Client: The target is hemerythrin from Sulfolobaceae: MYFVTKITQIVNDTTRLLLFEHAVLRIRLPLILKLKDEEKLNEFEKLHDFVVNSHAKVEDIVVFPLVEKKIVDPYSHDHLLIKKYGDGILKDRRMDWIERYIKTVLDHNKGEEEKVFPTLKQEISLEPSIRIIKEFGNEKYYYITGLEVP

The starting minibinder is: MSSEEKKKELERLYKEQDKIYKVFKPLWKKVLFKLLEIYEKGEKPELINQLNELYDKVFAKEKEYLKVTEKIEKVEQ

Predicted complex (target, then binder):
């Protein structure tokens, strides 16, 4: 493993958690499109809930306050737009808009990987991020990460 | 490539992705359980190292999965 990867890891362990969650989303979000009817909308609801109330919440509360404002502000704004868009899809049952939502989230995540996470200079304890996961719900988090729900 | 040939190739590639996905799920589960262990016991260097080893396995499998995605995209072109 080369120097660049080790520097990113040393900077903070919370960034590695977020990269893990990005990997999960990169796999799980497109799979929604293979589902039909109510299953598609139900799966979308669960993944959107995770994106907003676990993943982005860790970024907003734990990570983004440590990033230079001019760098992070577009990504903070994206979180508000992603929430509004996904909430709108659910409210109006716009299954035809889910593919665009998925692209938006995945492009946003890649932007964070390229422009935001590399700028972090501080160690960040995992404890606050794990606390947010537990507040979101271990069972819901298990579902998203491929675990069977009890 | 004919429409029928494309359909068969896509089915083969989706099966390949499903096979990789089944390896993914146990790795993701291990990551979560390790995170919960770290929360209870603290951020000990050995536990952090074990978590990072699990992440590396996840990222390697993600790379394999995405290579199949690239093949699917080429067939759909």
């Amino acid at each position: 493993m080369y120097f660049v990867t080790k520097i990113t890891q040393i900077v903070n362990d919370t960034t590695r958690l977020l990269l893990f969650e990005h990997a999960v989303l990169r796999i799980r979000l497109p799979l929604i499109l293979k589902l039909k009817d109510e299953e598609k909308l139900n799966e979308f609801e669960k993944l959107h809930d995770f994106v907003v109330n676990s993943h982005a919440k860790v970024e907003d509360i734990v990570v983004f306050p440590l990033v230079e404002k001019k760098i992070v502000d577009p990504y903070s704004h994206d979180h508000l737009l992603i929430k509004k868009y996904g909430d709108g899809i659910l409210k109006d049952r716009r299954m035809d808009w889910i593919e665009r939502y998925i692209k938006t989230v995945l492009d946003h995540n890649k932007g964070e990987e390229e422009k935001v996470f590399p700028t972090l200079k501080q160690e960040i304890s995992l404890e606050p991020s794990i606390r947010i996961i537990k507040e979101f719900g271990n069972e819901k988090y298990y579902y998203i990460t491929g675990l069977e729900v009890p | 490539m004919s429409s029928e040939e494309k359909k068969k190739e896509l089915e083969r590639l989706y099966k390949e992705q499903d096979k990789i996905y089944k390896v993914f799920k146990p790795l993701w589960k291990k990551v979560l359980f390790k995170l919960l262990e770290i929360y209870e016991k603290g951020e000990k260097p050995e536990l952090i190292n074990q978590l990072n080893e699990l992440y590396d396995k996840v990222f390697a499998k993600e790379k394999e999965y995405l290579k199949v995605t690239e093949k699917i995209e080429k067939v759909e072109q």

Consultant: All structures and binding effects here are computed, and none has been tested by experiment.

Client: The first trial puts threonine in place of the binder's Tyr65, which rests against the target's Ile27 from helix 2. What happens?

Consultant: Predicted affinity falls sharply. Threonine makes no lasting contact, probably because it is too short to cover that hydrophobic side chain.

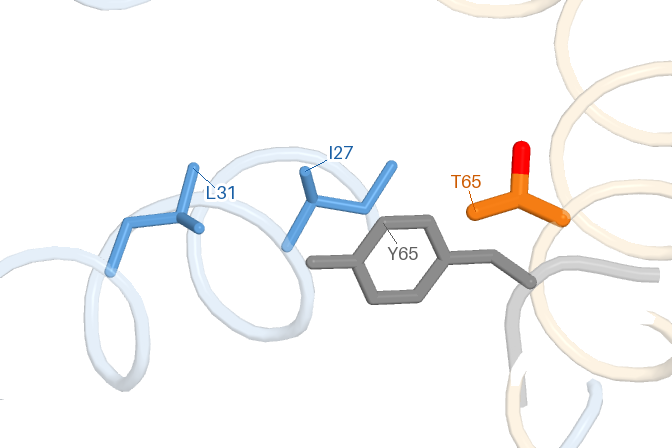
Threonine in place of Tyr65 near the target's Ile27 and Leu31, with the old side chain gray, the new one orange and target residues blue. The close-ups each come from a single predicted structure, whose polar contacts are dashed; some don't hold up in repeat predictions, and the text doesn't count them.

Client: What about histidine in place of Lys29, which grazes the target's Thr145 from helix 1?

Consultant: It is predicted to be tolerated. Histidine meets the target's Tyr142 and hydrogen-bonds to the Gly146 backbone, but with no clear benefit, so the parent sequence keeps lysine.

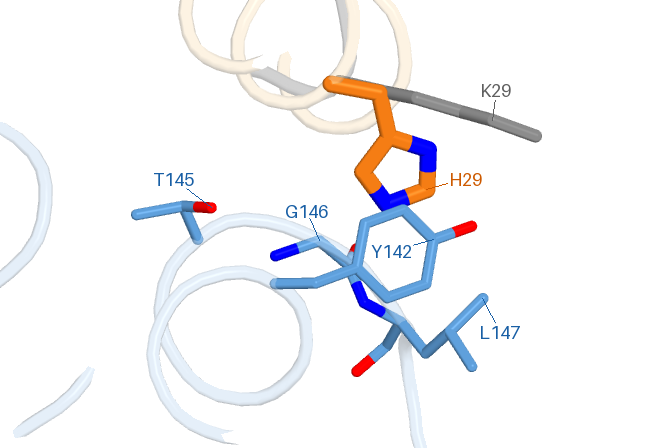
Histidine in place of Lys29, with the target's Tyr142, Thr145 and Gly146.

Client: Next come glutamate in place of Ile38, glutamine in place of Glu43 and serine in place of Asp56. Ile38 touches the target's Leu126, the loop residue Glu43 hydrogen-bonds to its Ser125 and the backbone of Leu126 and Glu127, and Asp56 has no stable partner.

Consultant: The combination is predicted to be very damaging, and no reliable binding arrangement emerges. A charge beside the target's Leu126 could be costly, but no single swap can be blamed.

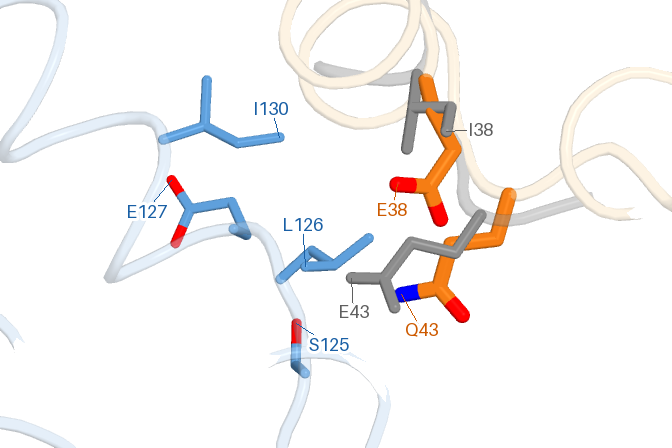
Glutamine in place of Glu43 and glutamate in place of Ile38, overlaid on the parent's pose near the target's Ser125, Leu126 and Glu127.

Client: And histidine in place of Trp28? That helix 1 tryptophan lies against the target's Phe20, Val24, Ile27, Arg28 and Thr145.

Consultant: Predicted affinity rises, and this becomes the parent sequence. Histidine keeps the target's Phe20 and Thr145 and adds Gly146 and Leu147, while the binder's Tyr21 and Phe24 also reach that leucine. A smaller ring may let this stretch of the target settle closer.

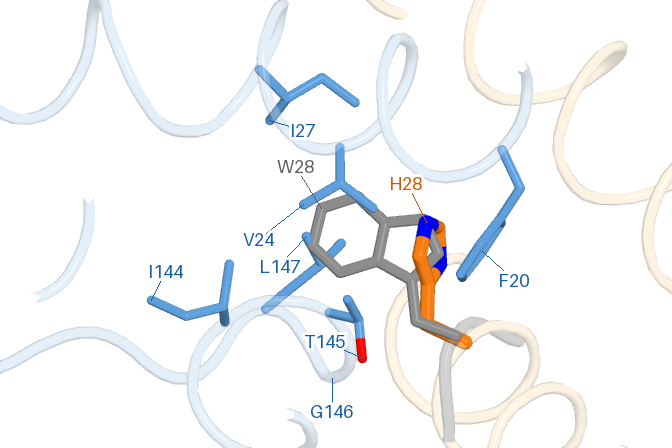
Histidine in place of Trp28, with the target's Phe20, Val24, Ile27 and Thr145 to Leu147.

Client: How does phenylalanine fare in place of Glu43, with its hydrogen bonds to the target's Ser125 and Leu126?

Consultant: It is computed to be strongly unfavorable, leaving the binder's placement uncertain. A nonpolar ring cannot make those bonds and probably suits this polar spot poorly.

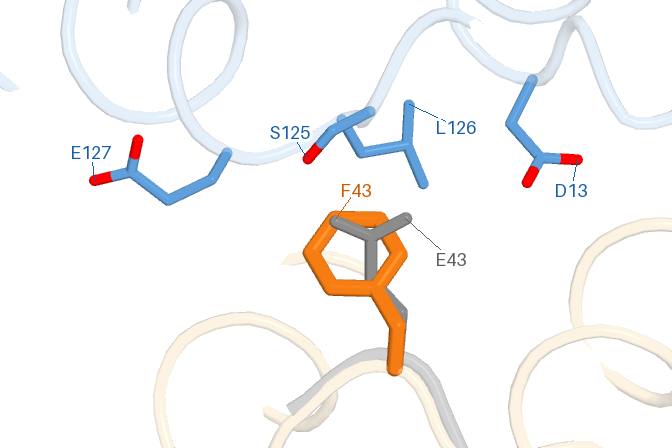
Phenylalanine in place of Glu43, overlaid on the parent's pose near the target's Asp13, Ser125 and Leu126.

Client: Suppose glutamate goes in place of Asn52, which hydrogen-bonds to the target's Arg16 from helix 2?

Consultant: Predicted affinity is far lower, with no dependable model of the complex. Pairing with arginine looks attractive, but the target's Asp13 is also nearby and may repel the new charge.

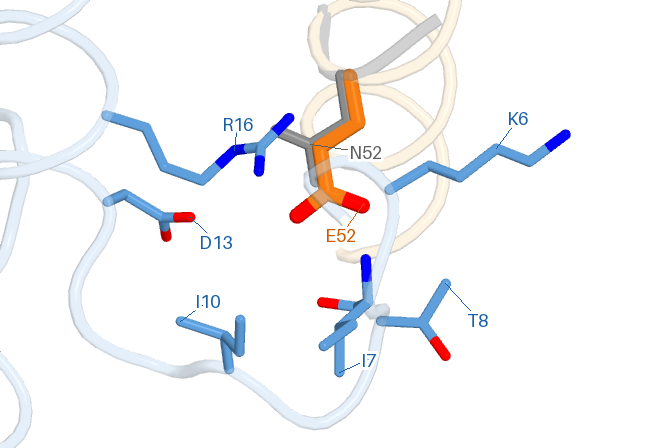
Glutamate in place of Asn52, overlaid on the parent's pose near the target's Asp13 and Arg16.

Client: Take tyrosine in place of Lys25. This helix 1 lysine touches the target's Leu147 and forms a salt bridge with its Glu148.

Consultant: That is predicted to diminish binding. Tyrosine lies against the target's Gly146 and Glu148, without the bridge or the leucine contact. Its bulky ring may fit poorly along this stretch.

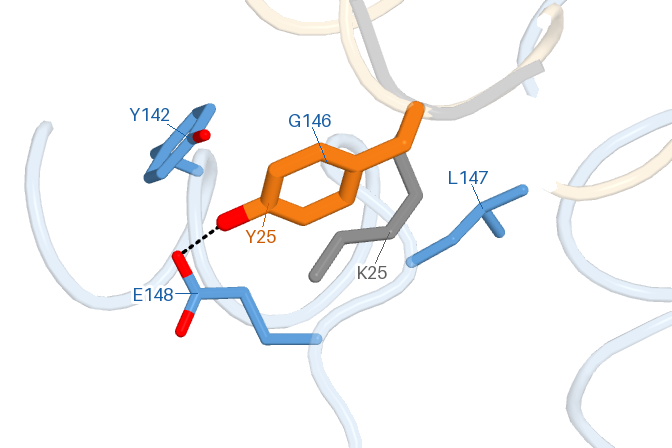
Tyrosine in place of Lys25, with the target's Gly146, Leu147 and Glu148.

Client: What of lysine in place of Leu51, a helix 2 residue just brushing the target's Leu126?

Consultant: Predicted affinity drops steeply. Lysine gains a salt bridge to the target's Asp13, but the binder's Asn52 and Asp56 lose their polar bonds to the target's Arg16. The new pair apparently costs more in nearby interactions than it supplies.

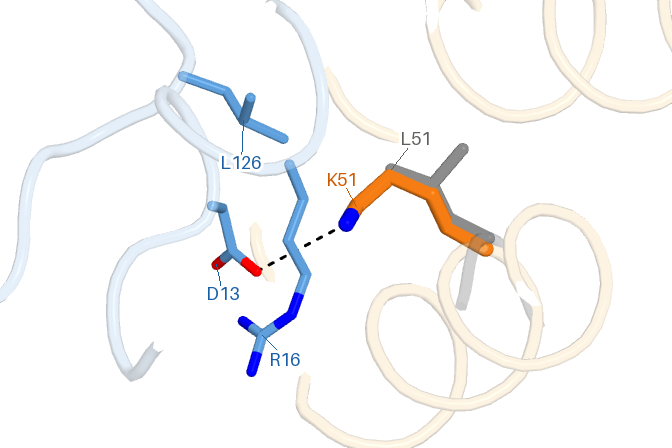
Lysine in place of Leu51, with the target's Asp13, Arg16 and Leu126.

Client: How about tryptophan in place of Leu35, which sits on helix 1 against the target's Leu17 and Ile130?

Consultant: It is predicted to be highly damaging. Tryptophan keeps both partners and adds the target's Leu126, but the binder's His28 and Lys29 lose packing contacts. The large ring probably disturbs how the helix sits.

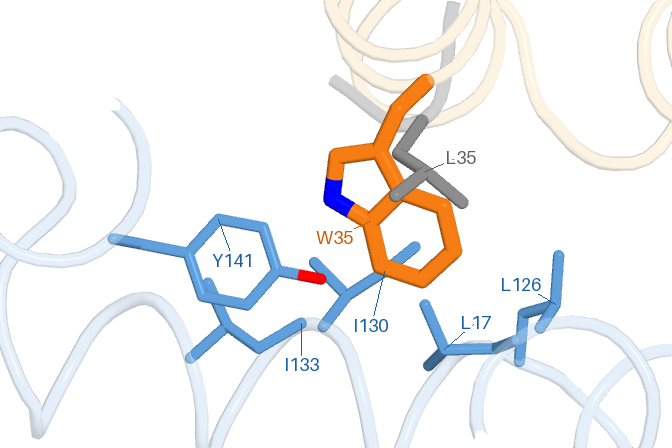
Tryptophan in place of Leu35, with the target's Leu17, Leu126 and Ile130.

Client: Back at Lys25, with its contacts to the target's Leu147 and Glu148, what does serine do in its place?

Consultant: Predicted affinity barely changes, and the parent sequence stands. Serine hydrogen-bonds to the target's Gly146 backbone. The salt bridge thus seems replaceable, which points to shape as tyrosine's problem.

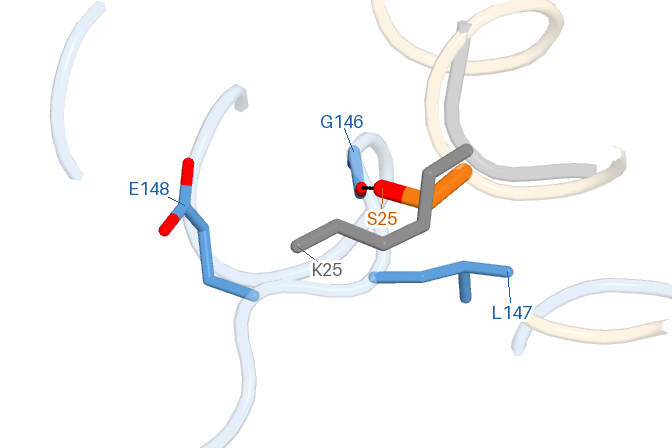
Serine in place of Lys25, with the target's Gly146, Leu147 and Glu148.

Client: Now consider isoleucine in place of that same Lys25, glutamate in place of Tyr55 and asparagine in place of Asp56. Tyr55 leans on the target's Arg16 and Phe20, and Asp56 now pairs with that arginine.

Consultant: Together they are computed to be very unfavorable, and the binder finds no convincing position. Putting a charge beside the target's Phe20 is one possible cause, though two salt-bridging residues go too.

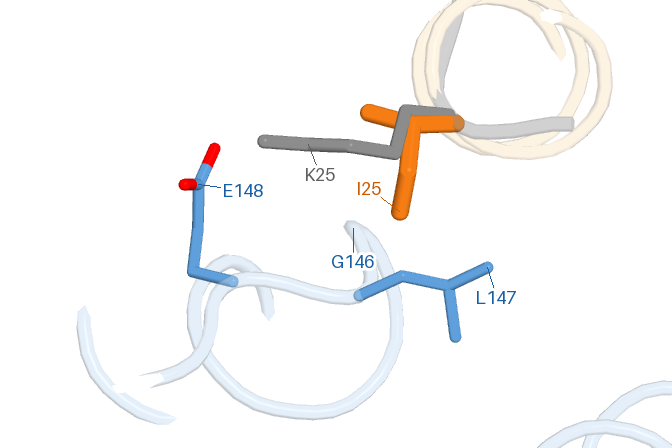
Isoleucine in place of Lys25, overlaid on the parent's pose near the target's Gly146, Leu147 and Glu148.

Client: What about phenylalanine in place of Leu32, on helix 1 against the target's Tyr141 and Tyr142?

Consultant: The swap is predicted to boost binding and joins the parent sequence. Phenylalanine keeps both tyrosines and also reaches the target's Asn138. Its broad ring probably covers this aromatic patch more fully.

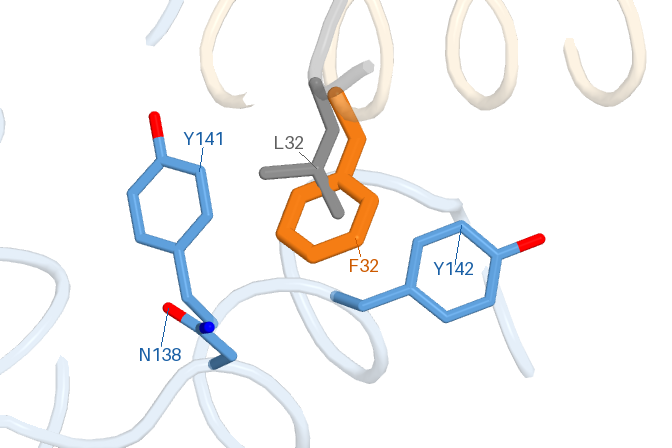
Phenylalanine in place of Leu32, with the target's Asn138, Tyr141 and Tyr142.

Client: Then we have serine in place of His28, isoleucine in place of Val31 and tryptophan in place of Tyr55. All three old residues touch the target's Phe20. His28 also meets its Thr145 to Leu147, and Tyr55 its Ile7 and Arg16.

Consultant: The set is predicted to be advantageous, and all three enter the parent sequence. Each still touches the target's Phe20. Serine hydrogen-bonds to the target's Thr145 backbone, and tryptophan extends over its Asp13, Arg16 and Leu17. The fit around Phe20 may be better, but the credit cannot be divided.

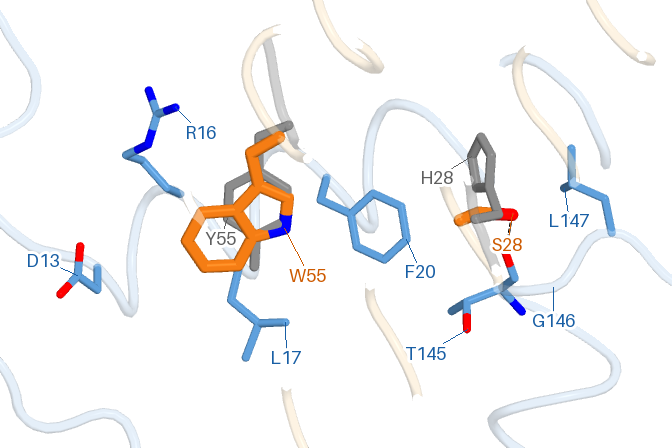
Tryptophan in place of Tyr55 and serine in place of His28, with the target's Asp13, Arg16, Leu17, Phe20 and Thr145.

Client: What if leucine goes in place of Trp55, which spans the target's Asp13, Arg16, Leu17 and Phe20?

Consultant: Predicted affinity is about level, and tryptophan stays. Leucine holds only the target's Arg16 and Phe20, suggesting that nonpolar cover there matters more than the extra reach.

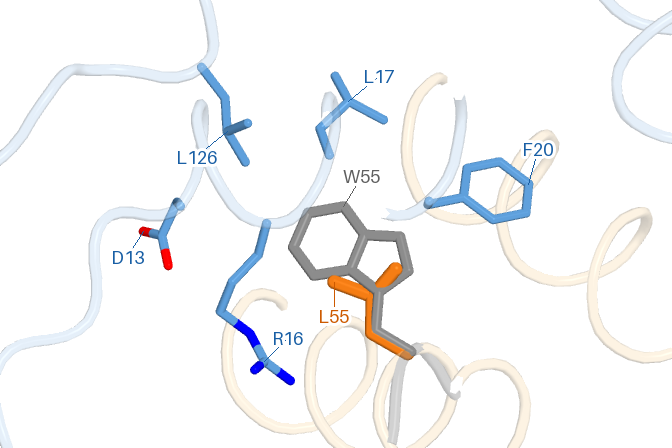
Leucine in place of Trp55, with the target's Asp13, Arg16, Leu17 and Phe20.

Client: Another trial has glutamate in place of Lys29, arginine in place of Glu43 and tyrosine in place of Phe59. Lys29 now pairs with the target's Glu148, Glu43 bonds to its Ser125 to Glu127, and Phe59 lies on its Arg16, Leu19 and Phe20.

Consultant: Predicted affinity falls a long way, and no trustworthy arrangement is found. Repulsion from the target's Glu148 or a hydroxyl on a hydrophobic patch could contribute, but this trial cannot separate the swaps.

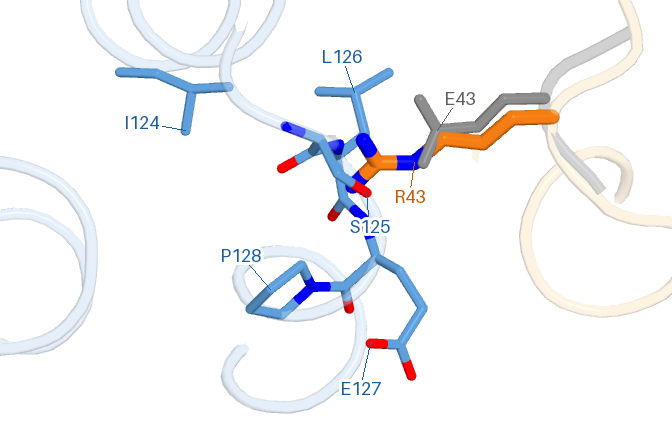
Arginine in place of Glu43, overlaid on the parent's pose near the target's Ser125, Leu126 and Glu127.

Client: And arginine alone in place of Glu43, at that same hydrogen-bonding site?

Consultant: It is predicted to be tolerated, though the parent sequence keeps glutamate. Arginine trades the hydrogen bonds for a salt bridge to the target's Asp13. Either charge can apparently find a partner here, so the previous loss probably involved the swaps at binder positions 29 or 59.

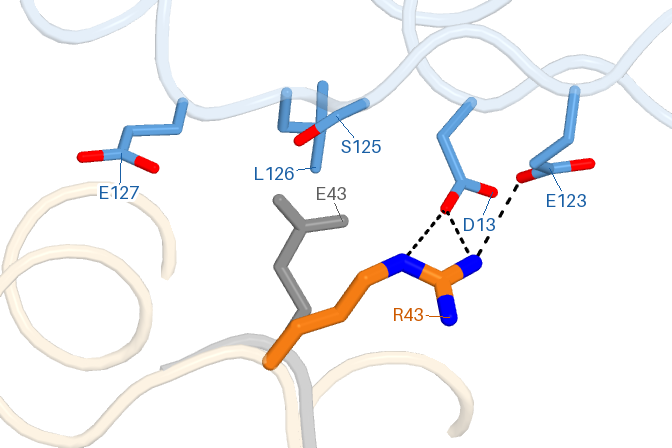
Arginine in place of Glu43, with the target's Asp13, Ser125, Leu126 and Glu127.

Client: What about leucine in place of Ile31, tryptophan in place of Phe59 and glutamine in place of Glu62? The first two touch the target's Phe20, while Glu62 meets its Ala23 and pairs with its Arg26.

Consultant: Predicted affinity is much the same, so none is kept. The binder shifts, with all three new residues touching the target's Phe20. Tryptophan reaches the target's Ile7 and glutamine bonds to the Phe20 backbone, perhaps offsetting the lost salt bridge.

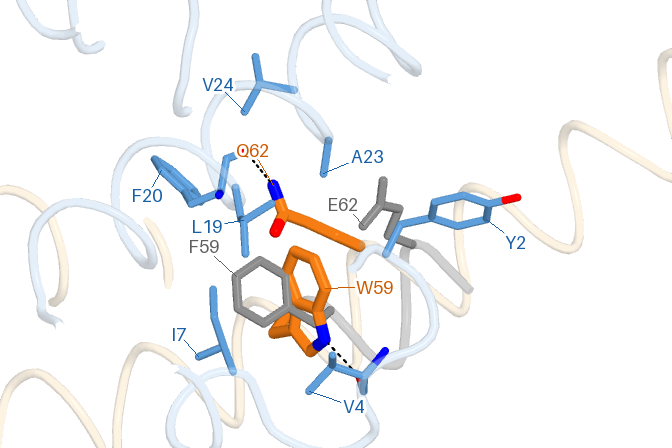
Tryptophan in place of Phe59 and glutamine in place of Glu62, with the target's Ile7, Leu19, Phe20 and Ala23.

Client: Which design comes out best overall?

Consultant: The one carrying Ser28, Ile31, Phe32 and Trp55. Its interface is modeled with confidence, and its predicted affinity is far higher than at the start: MSSEEKKKELERLYKEQDKIYKVFKPLSKKIFFKLLEIYEKGEKPELINQLNELWDKVFAKEKEYLKVTEKIEKVEQ

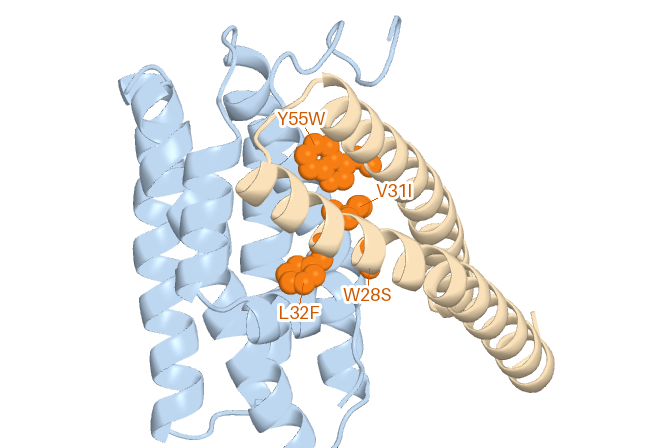
The final complex, with the target pale blue, the binder pale orange and side chains that differ from the start as orange spheres.

Client: So what does this target want from a binder?

Consultant: The predictions favor nonpolar cover around the target's Phe20, supplied by binder positions 31, 55, 58 and 59, with a residue smaller than tryptophan at 28. They favor phenylalanine at 32 against the target's Tyr141 and Tyr142, leucine at 35 against its Leu17 and Ile130, and tyrosine at 65 against its Ile27.

Among the polar contacts, they favor the binder's Asn52 and Asp56 engaging the target's Arg16, glutamate or arginine at 43, and lysine or serine at 25. They argue against aromatic bulk at 25, 35 or 43, a short side chain at 65, lysine at 51 and glutamate at 52, even where a new contact looks tempting.